Mutations in a minibinder against a PPOX class probable F420-dependent enzyme

The target was a PPOX class probable F420-dependent enzyme from the Terrabacteria group.

Target sequence: MTEKATIPDEYKELLDAPVAILATNGPSGRPQVSAISFLYDAEDGLIKISLNDTRQKMKNLRRDPKCTLLIVDPQTPFRTLEIRADAEIQPDPDFSWCARIGQGKYNADFRVHDKPGETRSLVILHPKRVVGTDLRR

Starting minibinder sequence: GSPDQARLRRIKRLGAAISRDYQSVSAKGRLTVPLLDRMIAGITRLTRALQKLPISDEQYDSALDALAALFAVVSWSRGKVEAEEKRRQ

The two are predicted to dock like this:
């Protein structure tokens, strides 16, 4: 049985944040970071991200699934949640996950950013290490 | 080329409109559904205009990252503001 890291209960409210910073490994091994939308799926405790298949982040994750997600508490810079993870990529050919994440959490259609004919995949983050930090405590 | 210059001017105007909407929030201190709807429409139009510019794949990817993140924040905020307004009634 493979143990997985879990998100501590006192940091779970940060998972409602509208964006997180995702770090992936660029082609030269140099990290690339950007703000992304995400969903914490309470059904399995995993973070799920809808990404257009043409994006650099997707190319990076297909080459090297190691990634890190960072959420900074919007109320204080002294509280952060870092999730070091391996990405699993599943095609989303009917866009059902794109809709579930976009409409469900953001009340938005993420496909407004896609060119005709472009496809999307579901990215599932499998945590390897979770680090919550709160310097006020 | 004139068509490329026209597209660039349109992108600058759309960006300026989004910036003015943000400055309106700073001046009034309140987010409203009509304001957020204007911002969402502006971001969507800017994305469409960006898709027609002759820029590198890297520039396009970086700009889309920024626009997609902004779109997510504004859309998420709209949902929160709308729910709060309905709760008050």
């Amino acid at each position: 049985m493979t143990e997985k890291a879990t998100i501590p209960d006192e940091y779970k409210e940060l998972l409602d944040a509208p964006v997180a910073i995702l770090a992936t490994n660029g082609p030269s091994g140099r990290p690339q970071v950007s703000a992304i939308s995400f969903l914490y799926d309470a059904e399995d405790g995993l973070i799920k991200i809808s990404l257009n298949d043409t994006r650099q982040k997707m190319k990076n994750l297909r080459r090297d699934p190691k990634c890190t997600l960072l959420i900074v508490d919007p109320q204080t810079p002294f509280r952060t949640l870092e999730i070091r993870a391996d990405a699993e990529i599943q095609p989303d050919p009917d866009f059902s996950w794109c809709a579930r994440i976009g409409q469900g959490k953001y009340n938005a259609d993420f496909r407004v950013h896609d060119k005709p004919g472009e496809t999307r995949s579901l990215v599932i983050l499998h945590p390897k290490r979770v680090v919550g930090t709160d310097l006020r405590r | 080329g004139s068509p490329d210059q026209a597209r660039l001017r349109r992108i600058k105007r759309l960006g300026a409109a989004i910036s003015r909407d943000y400055q309106s929030v700073s001046a009034k201190g309140r987010l409203t559904v009509p304001l957020l709807d204007r911002m969402i429409a502006g971001i969507t139009r800017l994305t469409r205009a960006l898709q027609k510019l002759p820029i590198s794949d890297e520039q396009y990817d970086s700009a889309l990252d920024a626009l997609a993140a902004l779109f997510a924040v504004v859309s998420w905020s709209r949902g929160k503001v709308e729910a709060e307004e309905k709760r008050r009634q």

Every binding verdict was a prediction from a modelled interface, with structures and outcomes computed rather than measured.

Trial 1 set p.Asp61Asn against the parent sequence, the best design so far, and the predicted advantage went to the parent. On binder helix 3, Asp61 had formed a salt bridge with target Arg55 and a hydrogen bond to the backbone of target Gln56. The similarly sized but neutral Asn only rested against Arg55, suggesting that the charge mattered.

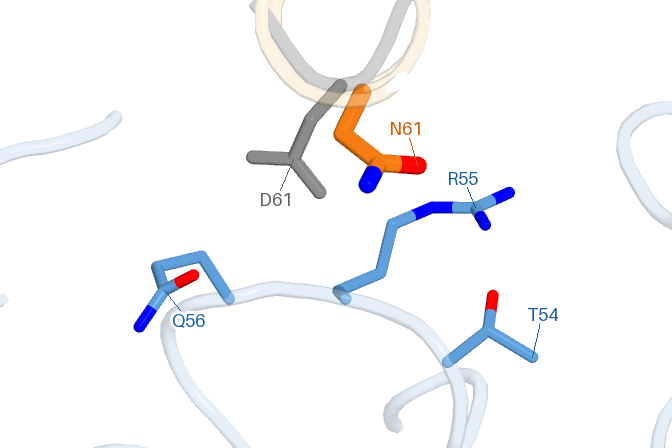
The p.Asp61Asn site, with the old side chain gray, the new one orange, and target Thr54, Arg55 and Gln56 blue. In every panel, a dashed line is a polar contact in that particular model; the text counts only contacts that most of the models share.

Trial 2 combined p.Asp65Ser and p.Phe71Ile, and the computed verdict was strongly detrimental. In the parent's helix 3, Asp65 had paired with target Arg55 and Lys57, while Phe71 lay against target Ala108, Phe110, Val112 and His113. The variant could not be placed reliably on the target. Losing the charge, the aromatic ring or both may have been responsible.

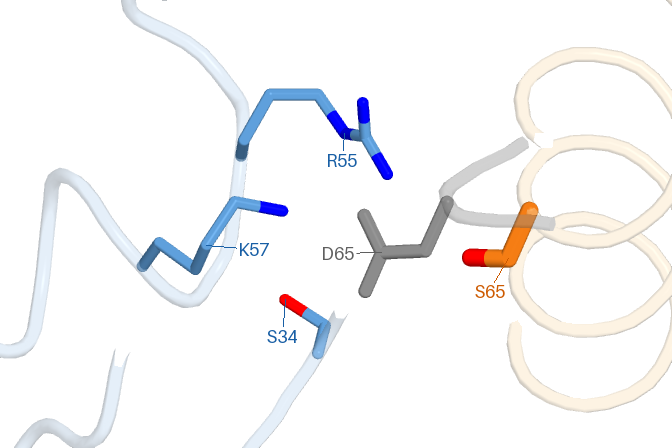
The p.Asp65Ser mutation, overlaid on the parent's pose, near target Ser34, Arg55 and Lys57.

With p.Trp76Tyr in trial 3, predicted binding held about steady. Trp76, on binder helix 3, had leaned on target Pro18 and Tyr106. Tyr kept those contacts, reached target Lys105 and hydrogen-bonded to the backbone of target Asp16. Either aromatic ring seemed adequate, and the parent sequence kept Trp.

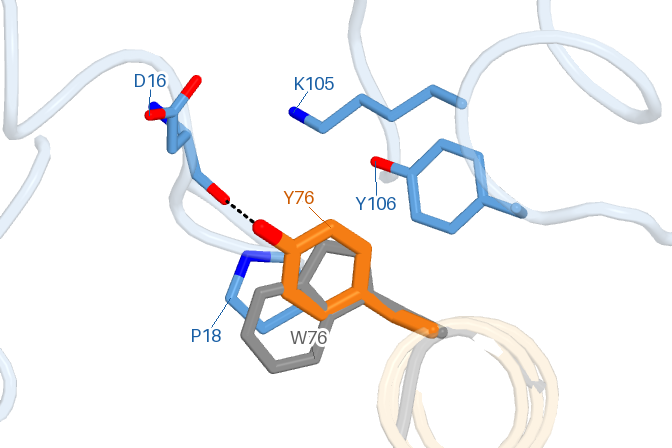
The p.Trp76Tyr site among target Asp16, Pro18, Lys105 and Tyr106.

The p.Ala68Ile mutation of trial 4 was predicted to leave the binder better able to bind the target. Ala68, on helix 3, had reached only target His113, whereas Ile also met target Phe110. Binder Ala72 gained contact with that ring too, and binder Thr44 with target Val112. The larger hydrophobic side chain probably filled spare room, and Ile68 was carried forward.

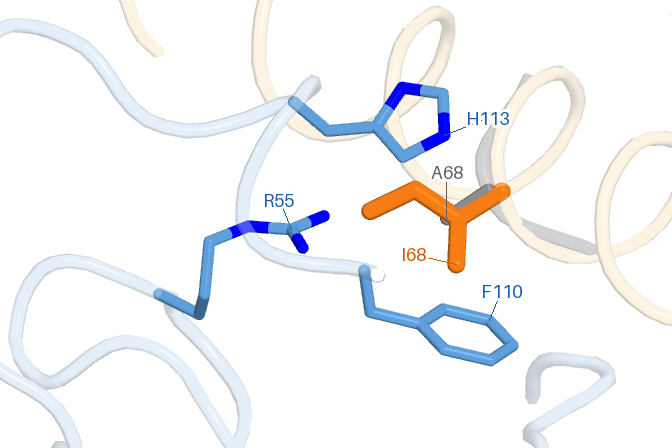
The p.Ala68Ile site beside target Arg55, Phe110 and His113.

With p.Asp65Glu and p.Ala72Gln in place in trial 5, modelled binding fell sharply. Binder Glu65 still paired with target Arg55 and Lys57 but no longer touched target Ser34. Further along helix 3, Ala72 had nestled against target Tyr106 and Phe110, and Gln gave up Tyr106 for a hydrogen bond to target Ser37. Either longer side chain might have disturbed the fit.

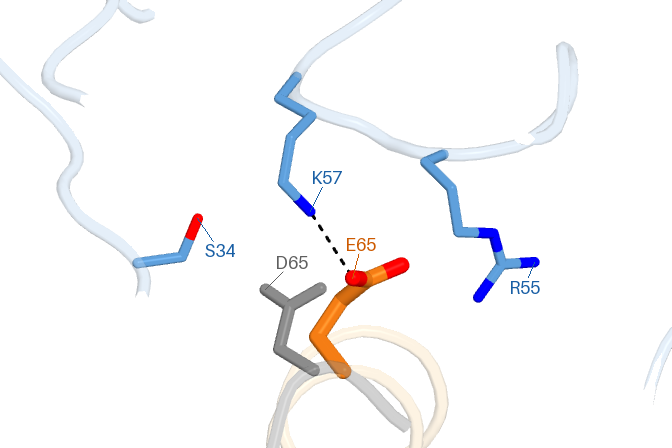
The p.Asp65Glu site with target Ser34, Arg55 and Lys57.

Once p.Ala72Arg and p.Arg78Gln were introduced in trial 6, the design became a much weaker binder in the prediction. Binder Arg78, late in helix 3, had only grazed target Asn107, while Ala72 had sat against the target's aromatic rings. A long, charged Arg plausibly suited that spot poorly, but no dependable bound arrangement emerged, and neither mutation was isolated.

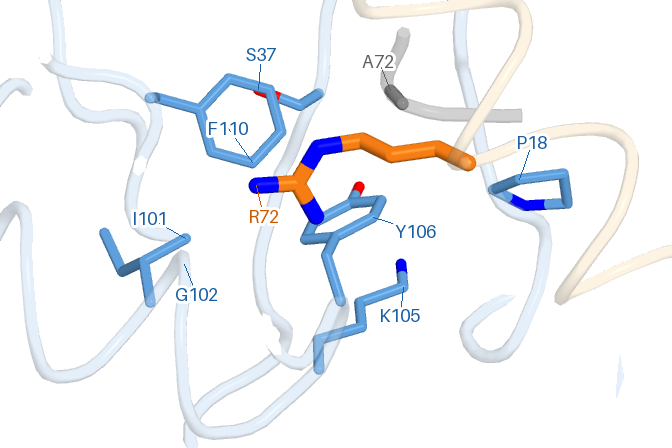
The p.Ala72Arg mutation, overlaid on the parent's pose, near target Pro18, Ser37, Tyr106 and Phe110.

Trial 7 compared p.Asp61Ala with the parent sequence, and the parent held a large predicted advantage. Ala kept a hydrogen bond from its backbone to target Arg55 but lost the salt bridge and the bond to target Gln56. As with Asn, removing the acid appeared costly beside this positively charged patch.

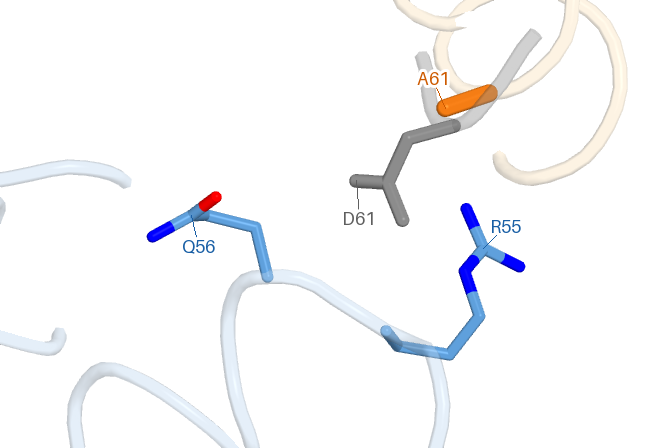
The p.Asp61Ala site next to target Arg55 and Gln56.

Trial 8 assessed p.Asp61Glu, and the computed verdict was beneficial. Glu preserved the salt bridge to target Arg55 and the bond to the backbone of target Gln56, and it also lay against both residues. Its extra methylene probably improved packing without sacrificing charge. Glu61 joined Ile68 in the parent sequence.

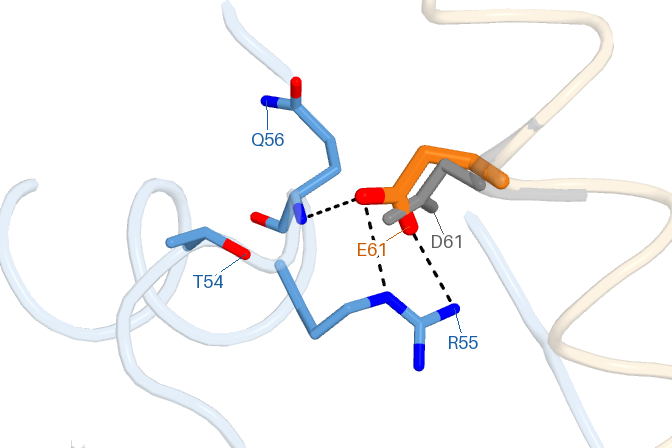
The p.Asp61Glu site with target Thr54, Arg55 and Gln56.

With p.Leu64Arg in trial 9, predicted binding weakened greatly. Leu64, on binder helix 3, had rested against target Arg55, and its replacement put another positive charge beside that residue. Repulsion likely outweighed a new salt bridge between binder Asp57 and target Lys115.

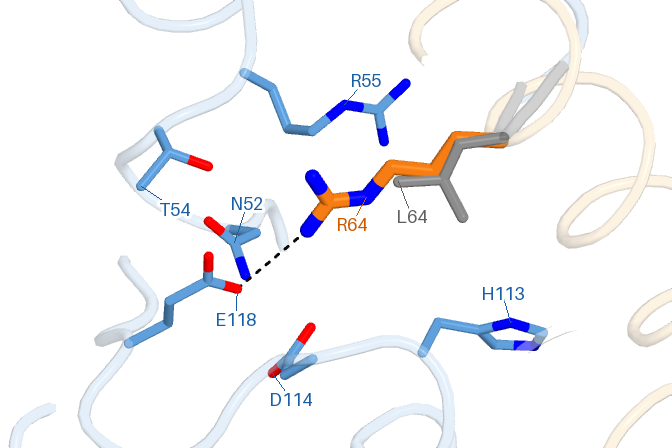
The p.Leu64Arg site amid target Asn52, Thr54, Arg55, His113, Asp114 and Glu118.

The p.Thr47Ser mutation of trial 10 was predicted to leave the binder less able to bind the target. At this helix 2 position, both Thr and Ser touched and hydrogen-bonded to target His113. The methyl group of Thr may have improved the fit, but the contacts did not explain the difference.

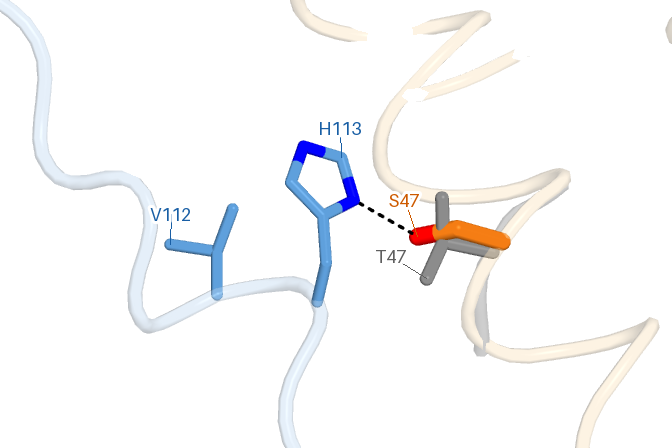
The p.Thr47Ser site beside target Val112 and His113.

With p.Ala72Trp in place in trial 11, computed binding fell steeply. Trp kept Ala's contacts with target Tyr106 and Phe110 and added target Ile36 and Ser37. However, binder Thr44, Asp65 and Ile68 lost touch with target Val112, Ser34 and Phe110, respectively. The bulky ring seemed to gain its contacts by wedging other residues away.

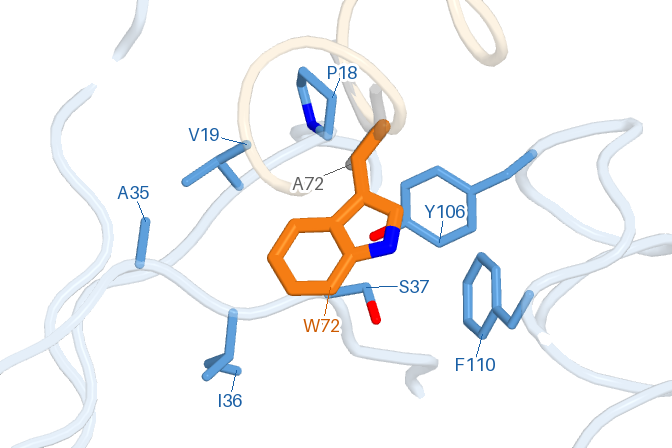
The p.Ala72Trp site among target Ile36, Ser37, Tyr106, Phe110 and their neighbours.

Once p.Val73Phe was introduced in trial 12, the design was modelled as a far weaker binder. Val73, on binder helix 3, had covered Pro18 and Val19 in a target loop, while Phe met only Pro18. The compact, branched side chain apparently matched this hydrophobic spot better than a large ring.

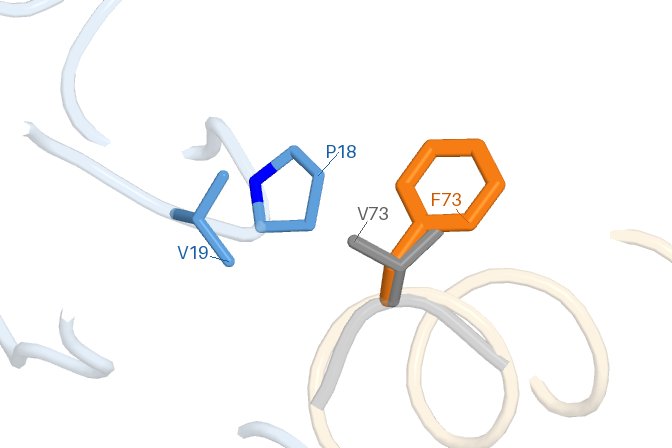
The p.Val73Phe site facing target Pro18 and Val19.

Trial 13 weighed p.Leu64Ile against the parent sequence, and the prediction favored the parent. Leu had sat against target Arg55, whereas Ile merely brushed it and target His113. Because these side chains are equal in size, the position of the branch probably decided the fit.

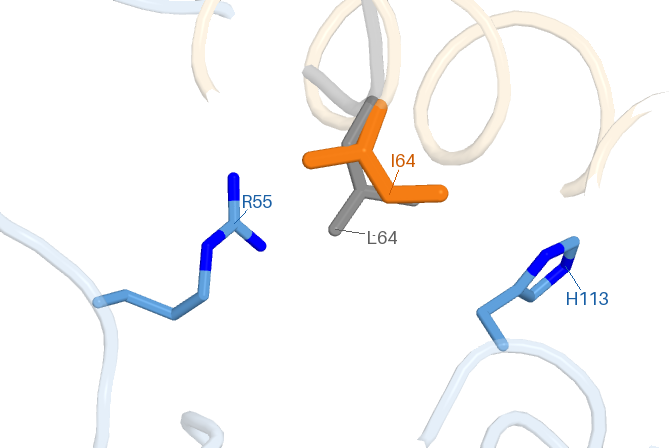
The p.Leu64Ile site near target Arg55 and His113.

Trial 14 paired p.Arg78Gln with p.Glu82Asp, and the modelled verdict was strongly detrimental. Both helix 3 residues had only skimmed target Asn107. Gln78 still did, while Asp82 made no lasting contact. Elsewhere, binder Tyr60 lost target Lys115 and binder Phe71 lost target Asp109. These modest changes did not readily explain so large an effect, though a less stable binder helix was one possibility.

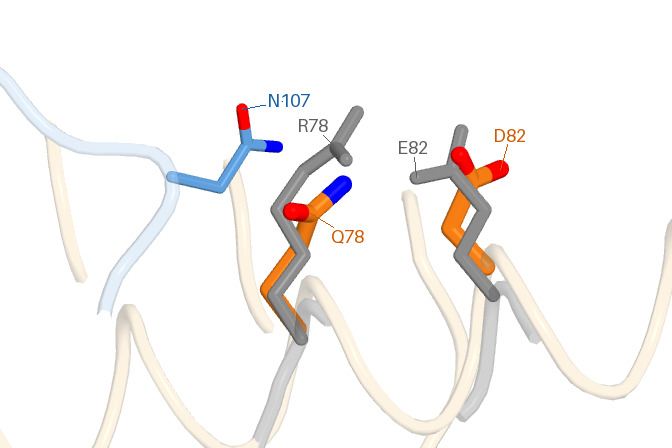
The p.Arg78Gln and p.Glu82Asp sites with target Asn107.

With p.Asp65Glu alone in trial 15, predicted binding weakened severely. Asp had touched target Ser34 and paired with target Arg55 and Lys57, but Glu kept only Lys57. Target Arg55 also lost its salt bridge to binder Glu61 and its contact with binder Leu64. The extra length that suited position 61 appeared to disrupt the charged network here.

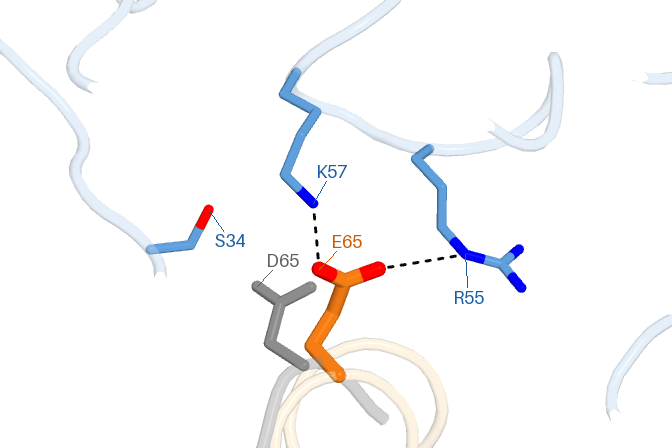
The p.Asp65Glu site alongside target Ser34, Arg55 and Lys57.

Together, p.Arg9Glu and p.Ile68Ala in trial 16 were predicted to leave the binder much less able to bind the target. Position 9, on binder helix 1, had no consistent target contact before or after. Binder Ala68 no longer reached target Phe110, and binder Thr47 let go of target His113. Trial 4 pointed to the loss of Ile as a likely cause, although the charge reversal could have contributed.

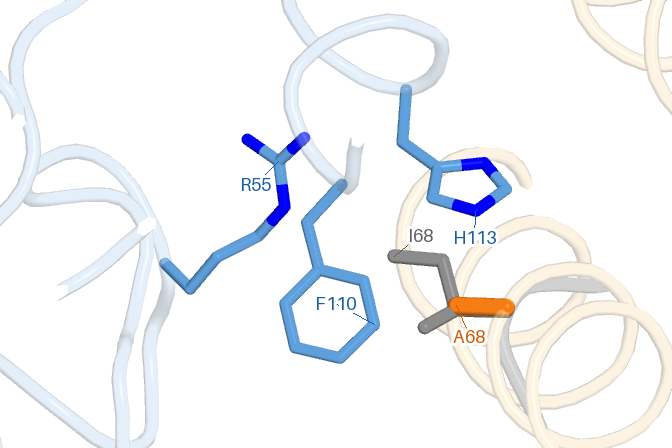
The p.Ile68Ala site beside target Arg55, Phe110 and His113.

With p.Thr44Lys and p.Gln51His in place in trial 17, modelled binding rose. On binder helix 2, Lys44 touched target Val112 as Thr had. Binder Gln51 had hydrogen-bonded to the backbones of target His113 and Asp114 and touched target Lys115. His51 kept the bond to His113 and lay along that whole stretch. Broader packing by its ring may have helped, but neither mutation was tested alone. Both were kept.

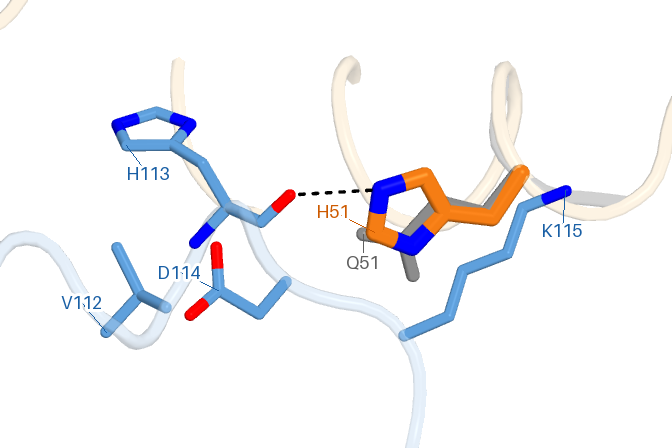
The p.Gln51His site along target Val112, His113, Asp114 and Lys115.

The best design overall carried p.Thr44Lys, p.Gln51His, p.Asp61Glu and p.Ala68Ile. It had a confidently modelled interface and was predicted to bind far better than the starting design.

Final sequence: GSPDQARLRRIKRLGAAISRDYQSVSAKGRLTVPLLDRMIAGIKRLTRALHKLPISDEQYESALDALIALFAVVSWSRGKVEAEEKRRQ

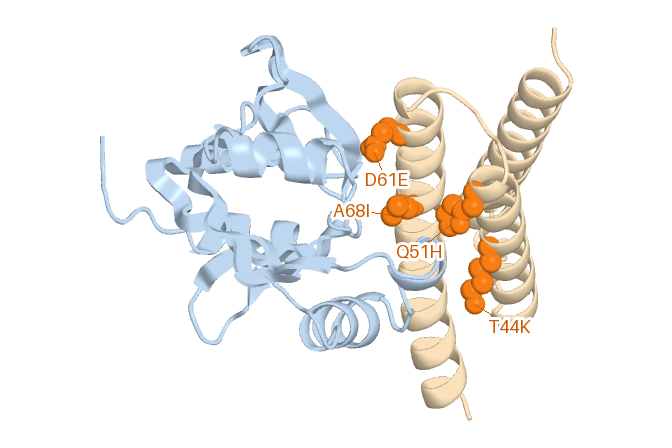
The final complex, with the target pale blue, the binder pale orange, and side chains that differ from the start as orange spheres.

The predictions favored a binder whose helix 3 met the target's Arg55 and Lys57 with acids of suitable length, Glu at 61 and Asp at 65, with Leu64 resting against Arg55. Further along, they favored a closely fitted hydrophobic face: Ile68 and Phe71 against target Phe110 and His113, a small Ala72 against target Tyr106 and Phe110, Val73 on target Pro18 and Val19, and Trp or Tyr at 76. The target stretch from Val112 to Lys115 was best served by binder Thr47 and the Lys44 and His51 pair, alongside Tyr60, which was never varied.

On the binder, the predictions argued against neutralizing position 61, lengthening 65, placing positive charge or an earlier branch at 64, shrinking 47 or 68, and adding bulk at 72 or 73. They also favored keeping Arg78 and Glu82 together, even though that pair hardly met the target.